The target is 3-hydroxyacyl-ACP dehydratase from Flavobacteriales.

Target sequence: MLMPNLYQVLKKEVVDETTISVTVEVDKNHQVFEGHFPENPVMPGVCMLQVIKELSETHLETGLFLQKLSNVKFTSVMNPQVRPQLVLNLTFSKKNNEITVKNTSTFPNGTVVLKCNAIFVQTKRVHETA

Starting minibinder sequence: NEEEEEEEVEELLKEAKYDSAFKKMSKKQRKEYMRLFKKLIKGEGNADEILRKLLELIPKAMKQ

Modelled complex:
């Protein structure tokens, strides 16, 4: 993982055949948030995008190559000292060799933080003995 | 529509300027971060490589 210890998975629920709901907690004390000023840390949007990729790779048990992001919209600023948790609702669809992940990331109260679509291509099987 | 896409990109770039990693970056790092972020969300170039490069900038800024 490119960002070790930034977040941990608290819960994963399989919603249906194509959708999972993953709750993560961001470490509000992570080095990325340290600083004297301002005292209002903000989770980087780039990090949120990477979380989607990592959770998708874990769920699908494969490496993924990010082909494209689309419909990216950040709608709330995340301050992990105030609200350290995100709920990622990930819906997967596969067509040919492309895997599309539709993401809605919210705070636990349902307020939307990030929506986007990520198109991946499977790169290789991760640690599989078949 | 090129004008609508550019306006949406500029709004996303404004949000990136508020994040904790950006605030720690040098002027040179900020310029590269914003350039790469813009390319990523516009779908220009190799998205996977751009995401990786953006993530590498964050630890470098923290090291100072």

All structures and effects on binding are computational predictions, and none has been confirmed by experiment.

The first mutant carries Y18→L and Y33→L. Binder Y18, in helix 1, grazes target V42, while binder Y33, in helix 3, rests against target V46. This binder is predicted to bind more weakly than the starting design, which remains the incumbent. Neither leucine keeps a steady contact, and the pose shifts, exchanging some contacts for others. Leucine may be too short to replace one or both rings.

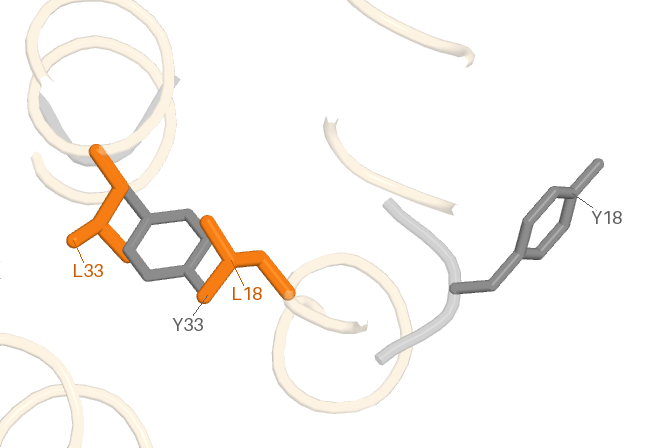
Y18→L and Y33→L, with the old binder laid onto the new pose, old side chains gray and new ones orange; target residues, blue in close-ups, are too distant to appear here. In every panel, a dashed line is a polar contact in that particular model; the text counts only contacts that most of the models share.

Y18→K is paired with S20→N. Binder Y18 brushes target V42, and S20, in helix 2, touches target F33 and hydrogen-bonds to the target V42 backbone. With these mutations, the binder is expected to bind about as tightly, and the incumbent stays. The lysine remains peripheral, while the asparagine bonds to the backbones of target F37 and V42 and meets P41, apparently an even trade.

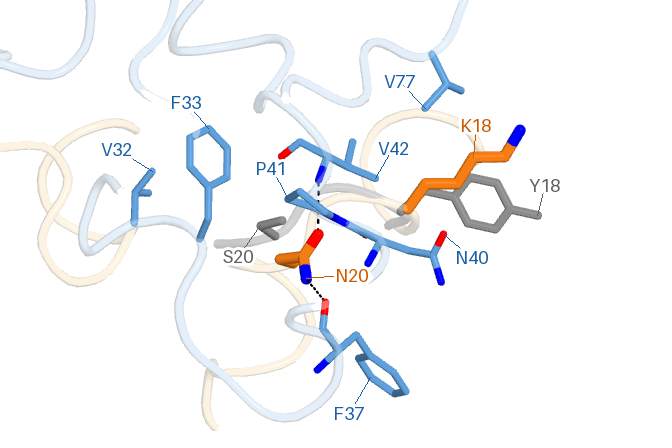
S20→N and Y18→K near target F33, F37, P41 and V42.

L51→N changes a helix 4 leucine that lies against target L66. For this mutant, predicted affinity declines sharply, and it is set aside. The binder can no longer be placed with confidence. A polar amide is probably a poor partner for the hydrocarbon side chain of target L66.

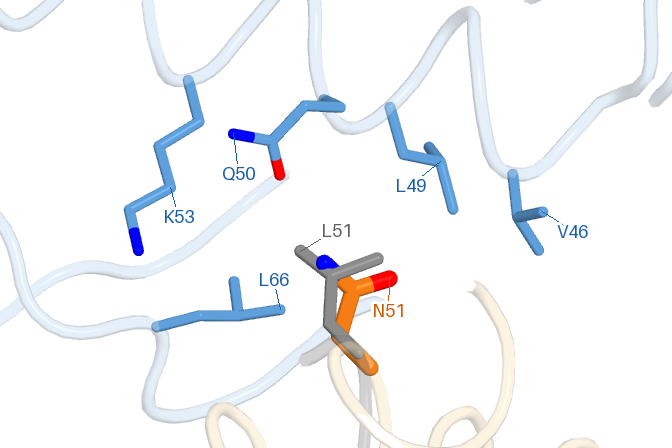
L51→N with target V46, L49, Q50, K53 and L66.

L40→F and D48→E come together. Binder L40, in helix 3, contacts target L69. Binder D48, in helix 4, forms a salt bridge with target K53, lies against F65 and L66, and hydrogen-bonds to the L66 backbone. Predicted affinity goes down steeply, so neither is kept. The glutamate preserves those interactions and the phenylalanine adds target L66, but the pose shifts and contacts with target Q31, V32 and F33 are lost. Extra bulk at either position may pry the distant edge away.

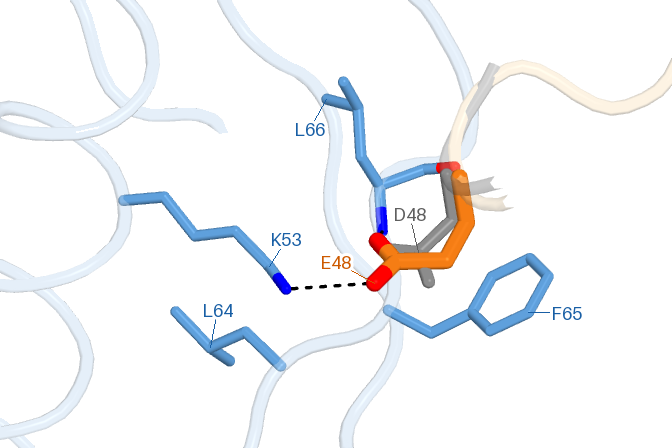
D48→E beside target K53, L64, F65 and L66.

F37→M and L51→Y alter a helix 3 ring resting on target V46 and the leucine against target L66. The pair is predicted to weaken binding greatly and is dropped. No reliable pose emerges. Tyrosine may fit the leucine's space badly, although loss of the binder F37 ring could also contribute.

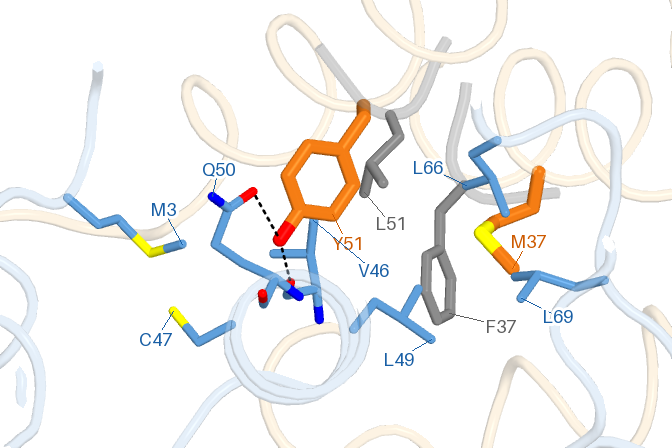
L51→Y and F37→M with target V46, L49, Q50 and L66.

A21→T accompanies L51→K. Binder A21, in helix 2, lightly touches target V32 and P44, and binder L51 meets target L66. This binder is predicted to bind more weakly than the incumbent, which stays. The threonine bonds to the target V32 backbone and reaches H36. The lysine hydrogen-bonds to target Q50 and lies along K53 and L66, while binder D48 loses its salt bridge. Lysine's hydrocarbon stem may partly imitate leucine, at the cost of placing positive charge beside target K53.

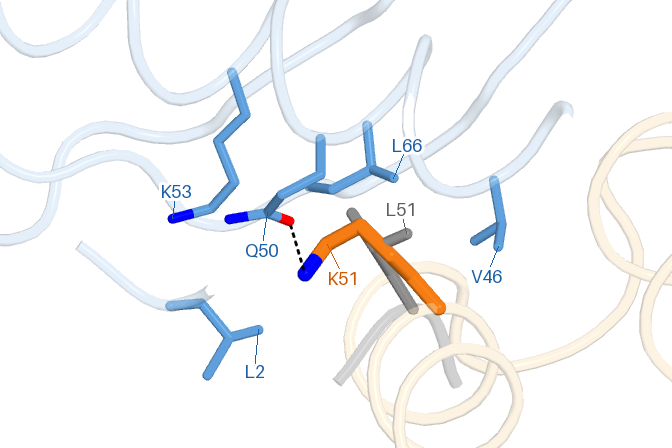
L51→K among target V46, Q50, K53 and L66.

E15→D and K24→R change a helix 1 residue with no steady contact and a helix 2 lysine that bonds to the backbones of target Q31, V32 and E34. With both, the binder is expected to bind about as tightly, and neither is adopted. The aspartate grazes target V77, and the arginine keeps only the bond to target E34, suggesting that the other bonds add little.

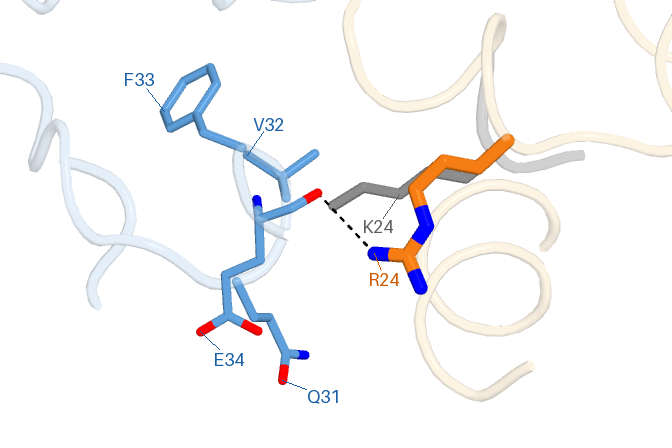
K24→R beside target Q31, V32, F33 and E34.

E15→Q is combined with D19→T. Binder E15 has no lasting partner, while D19, in the loop after helix 1, sits against target V42 and P44. For this mutant, predicted affinity improves, and it becomes the incumbent. The glutamine settles against target V77, and the threonine retains both loop contacts. Binder S20 and M62 gain contacts with target E34 while releasing target F33 and Q31, respectively. Removing negative charge near nonpolar side chains plausibly helps, though neither mutation can be credited alone.

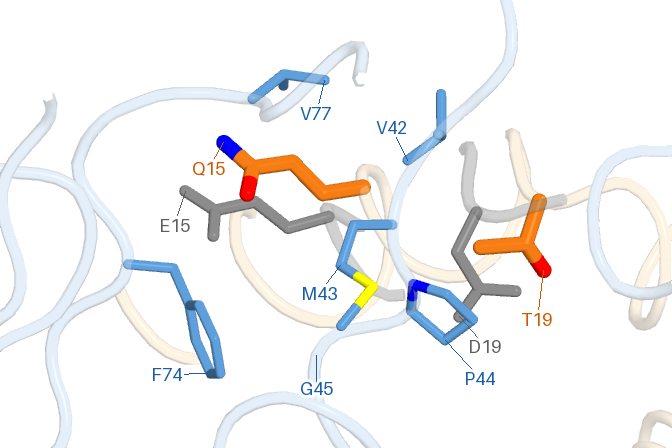
D19→T and E15→Q near target V42, P44, F74 and V77.

Q15→Y and I41→L replace the glutamine on target V77 and a helix 3 isoleucine on target V72. Predicted affinity goes down, and the incumbent stands. Both new residues keep the same partners, but binder I58 and P59 lose target L2. The local contacts do not explain the decline.

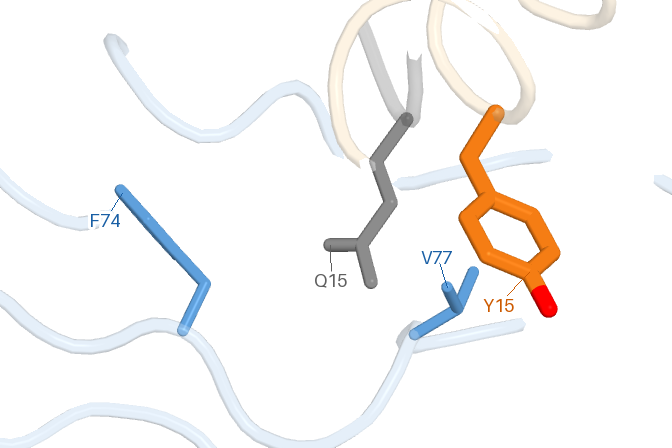
Q15→Y beside target F74 and V77.

Y18→A removes the ring that skims target V42. The mutation is predicted to weaken binding and is not retained. Alanine still grazes that valine, while binder S20 moves its hydrogen bond from the backbone of target E34 to that of F33. Since lysine was tolerated here alongside S20→N, a long side chain may help position the adjacent loop, but the contacts give no clear cause.

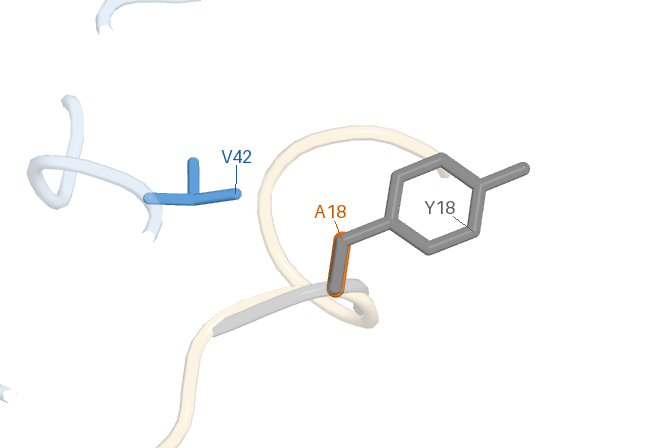
Y18→A next to target V42.

I41→L is joined by I58→V. Binder I41 contacts target V72, and binder I58, in helix 4, contacts target L2 and P44. This binder is predicted to bind far more weakly than the incumbent and is discarded. The leucine keeps its partner, but the valine loses both and only brushes target V32. Binder P59 also leaves target L2, and binder M62 leaves target E34. Shorter reach at position 58 is a plausible cause, though I41→L appears in an earlier unfavorable pair and may share the cost.

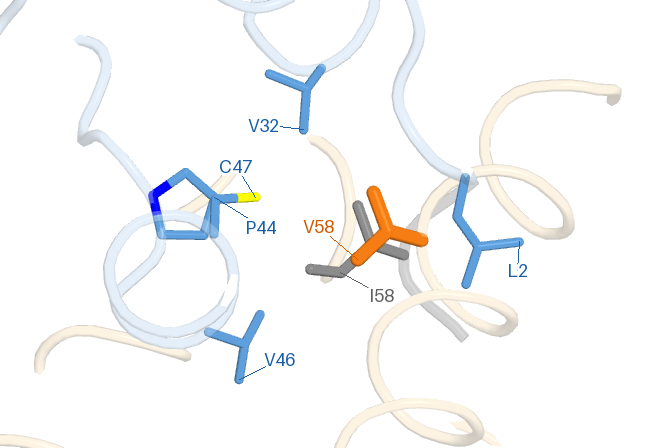
I58→V with target L2, V32, P44 and V46.

S20→H and K23→L both lie in helix 2, where the serine bonds to the target E34 backbone and the lysine has no regular partner. With these mutations, the binder is expected to bind less tightly, leaving the incumbent in place. The histidine contacts target F33, E34 and F37, and the leucine also reaches target F37, yet binder I58 and P59 lose target L2. Gains along this target loop may come at the expense of helix 4 packing.

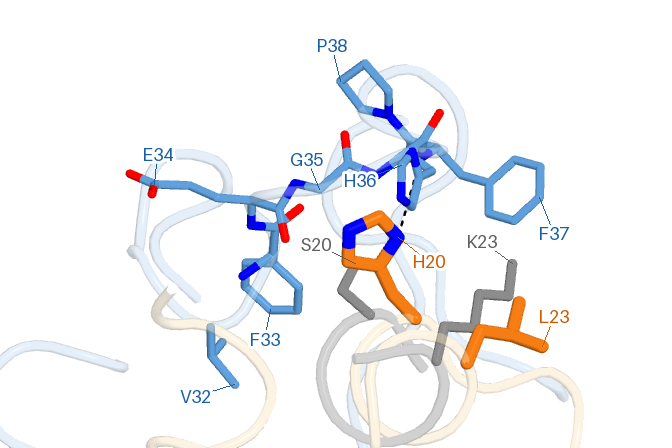
S20→H and K23→L along target F33, E34, H36 and F37.

L51→W enlarges the residue facing target L66. For this mutant, predicted affinity declines sharply, and leucine is retained. Tryptophan spreads across target L2, V46, L49, Q50, K53 and L66 and bonds to the V46 backbone. However, binder D48 loses its salt bridge, binder R52 approaches the like-charged target K53, and binder Q15 leaves target V77. The large ring probably disturbs more valuable interactions than it creates.

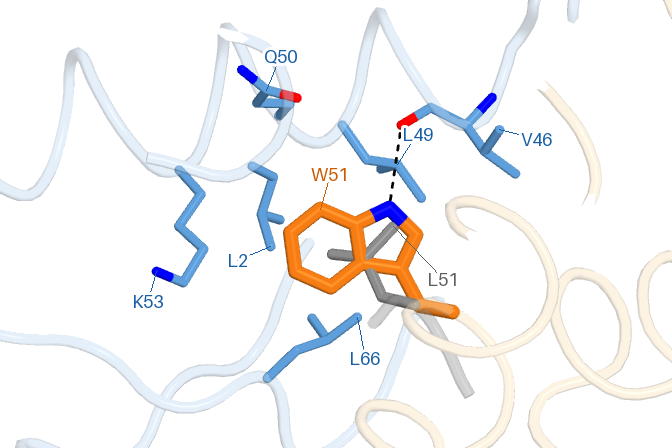
L51→W among target L2, V46, L49, Q50, K53 and L66.

F37→Y adds a hydroxyl to the binder ring that rests on target V46. Predicted affinity stays about the same, and the incumbent keeps phenylalanine. Tyrosine makes the same contact, suggesting that the ring does the work and the hydroxyl is merely tolerated.

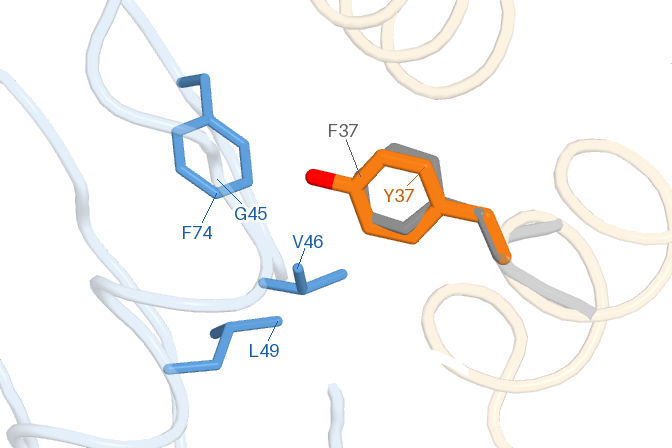
F37→Y near target G45, V46, L49 and F74.

G43→E gives a side chain to a glycine in the loop between helices 3 and 4, which lightly touches target K68 and L69. The mutation is predicted to weaken binding and is rejected. Glutamate meets target S70 and binder A47 gains target K68, but binder I58 and P59 lose target L2. Glycine's backbone freedom may help seat helix 4.

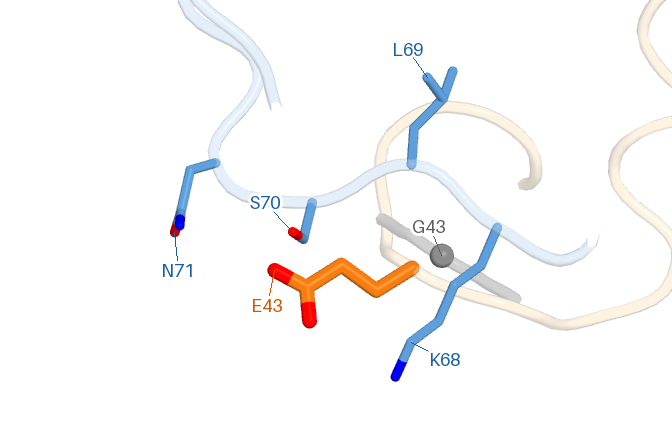
G43→E beside target K68, L69, S70 and N71.

L12→A trims a helix 1 leucine that lies against target F74. This binder is predicted to bind more strongly than the incumbent and replaces it. Alanine still contacts target F74, which binder F37 now reaches too, and binder S20 gains a bond to the target F33 backbone. The smaller side chain likely lets the two aromatic rings meet.

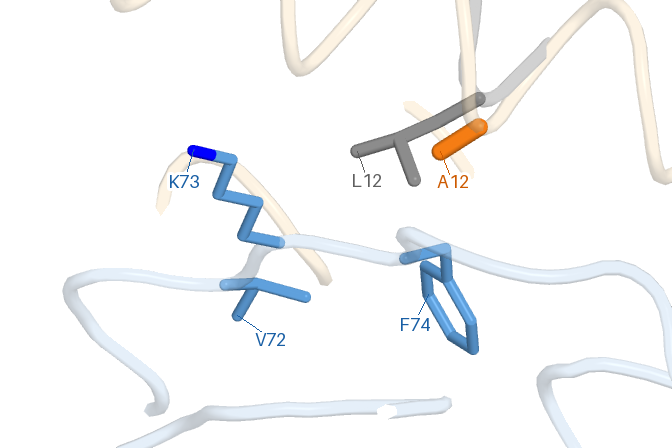
L12→A beside target V72, K73 and F74.

The best design overall carries L12→A, E15→Q and D19→T. It is predicted to bind far better than the starting design, with a confidently modelled interface.

Final sequence: NEEEEEEEVEEALKQAKYTSAFKKMSKKQRKEYMRLFKKLIKGEGNADEILRKLLELIPKAMKQ

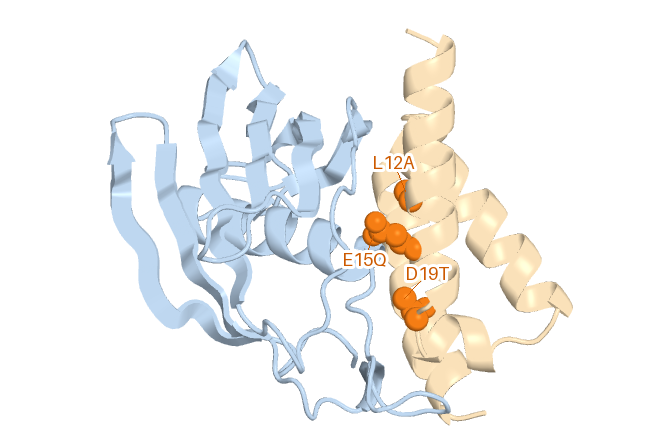
The final complex, with the target pale blue, the binder pale orange and the side chains from L12→A, E15→Q and D19→T as orange spheres.

The predictions favor a largely hydrophobic interface with closely fitted side chains. On binder helix 4, they favor leucine at 51, aspartate at 48 to engage target K53 and the L66 backbone, and isoleucine at 58 to reach target L2 and P44, with binder L54 and L55 covering target V46. On helix 3, position 37 accepts phenylalanine or tyrosine against target V46, while binder L40 and I41 meet target L69 and V72. A small residue suits position 12 beside target F74, and neutral Q15 and T19, tested together, suit target V77, V42 and P44. Binder Y18 and G43 are best retained despite their slight contacts.

The predictions disfavor polar, charged or bulky aromatic replacements at binder position 51, and changes that break the salt bridge to target K53 or draw helix 4 away from target L2. Added contacts are no sure gain when they displace these interactions.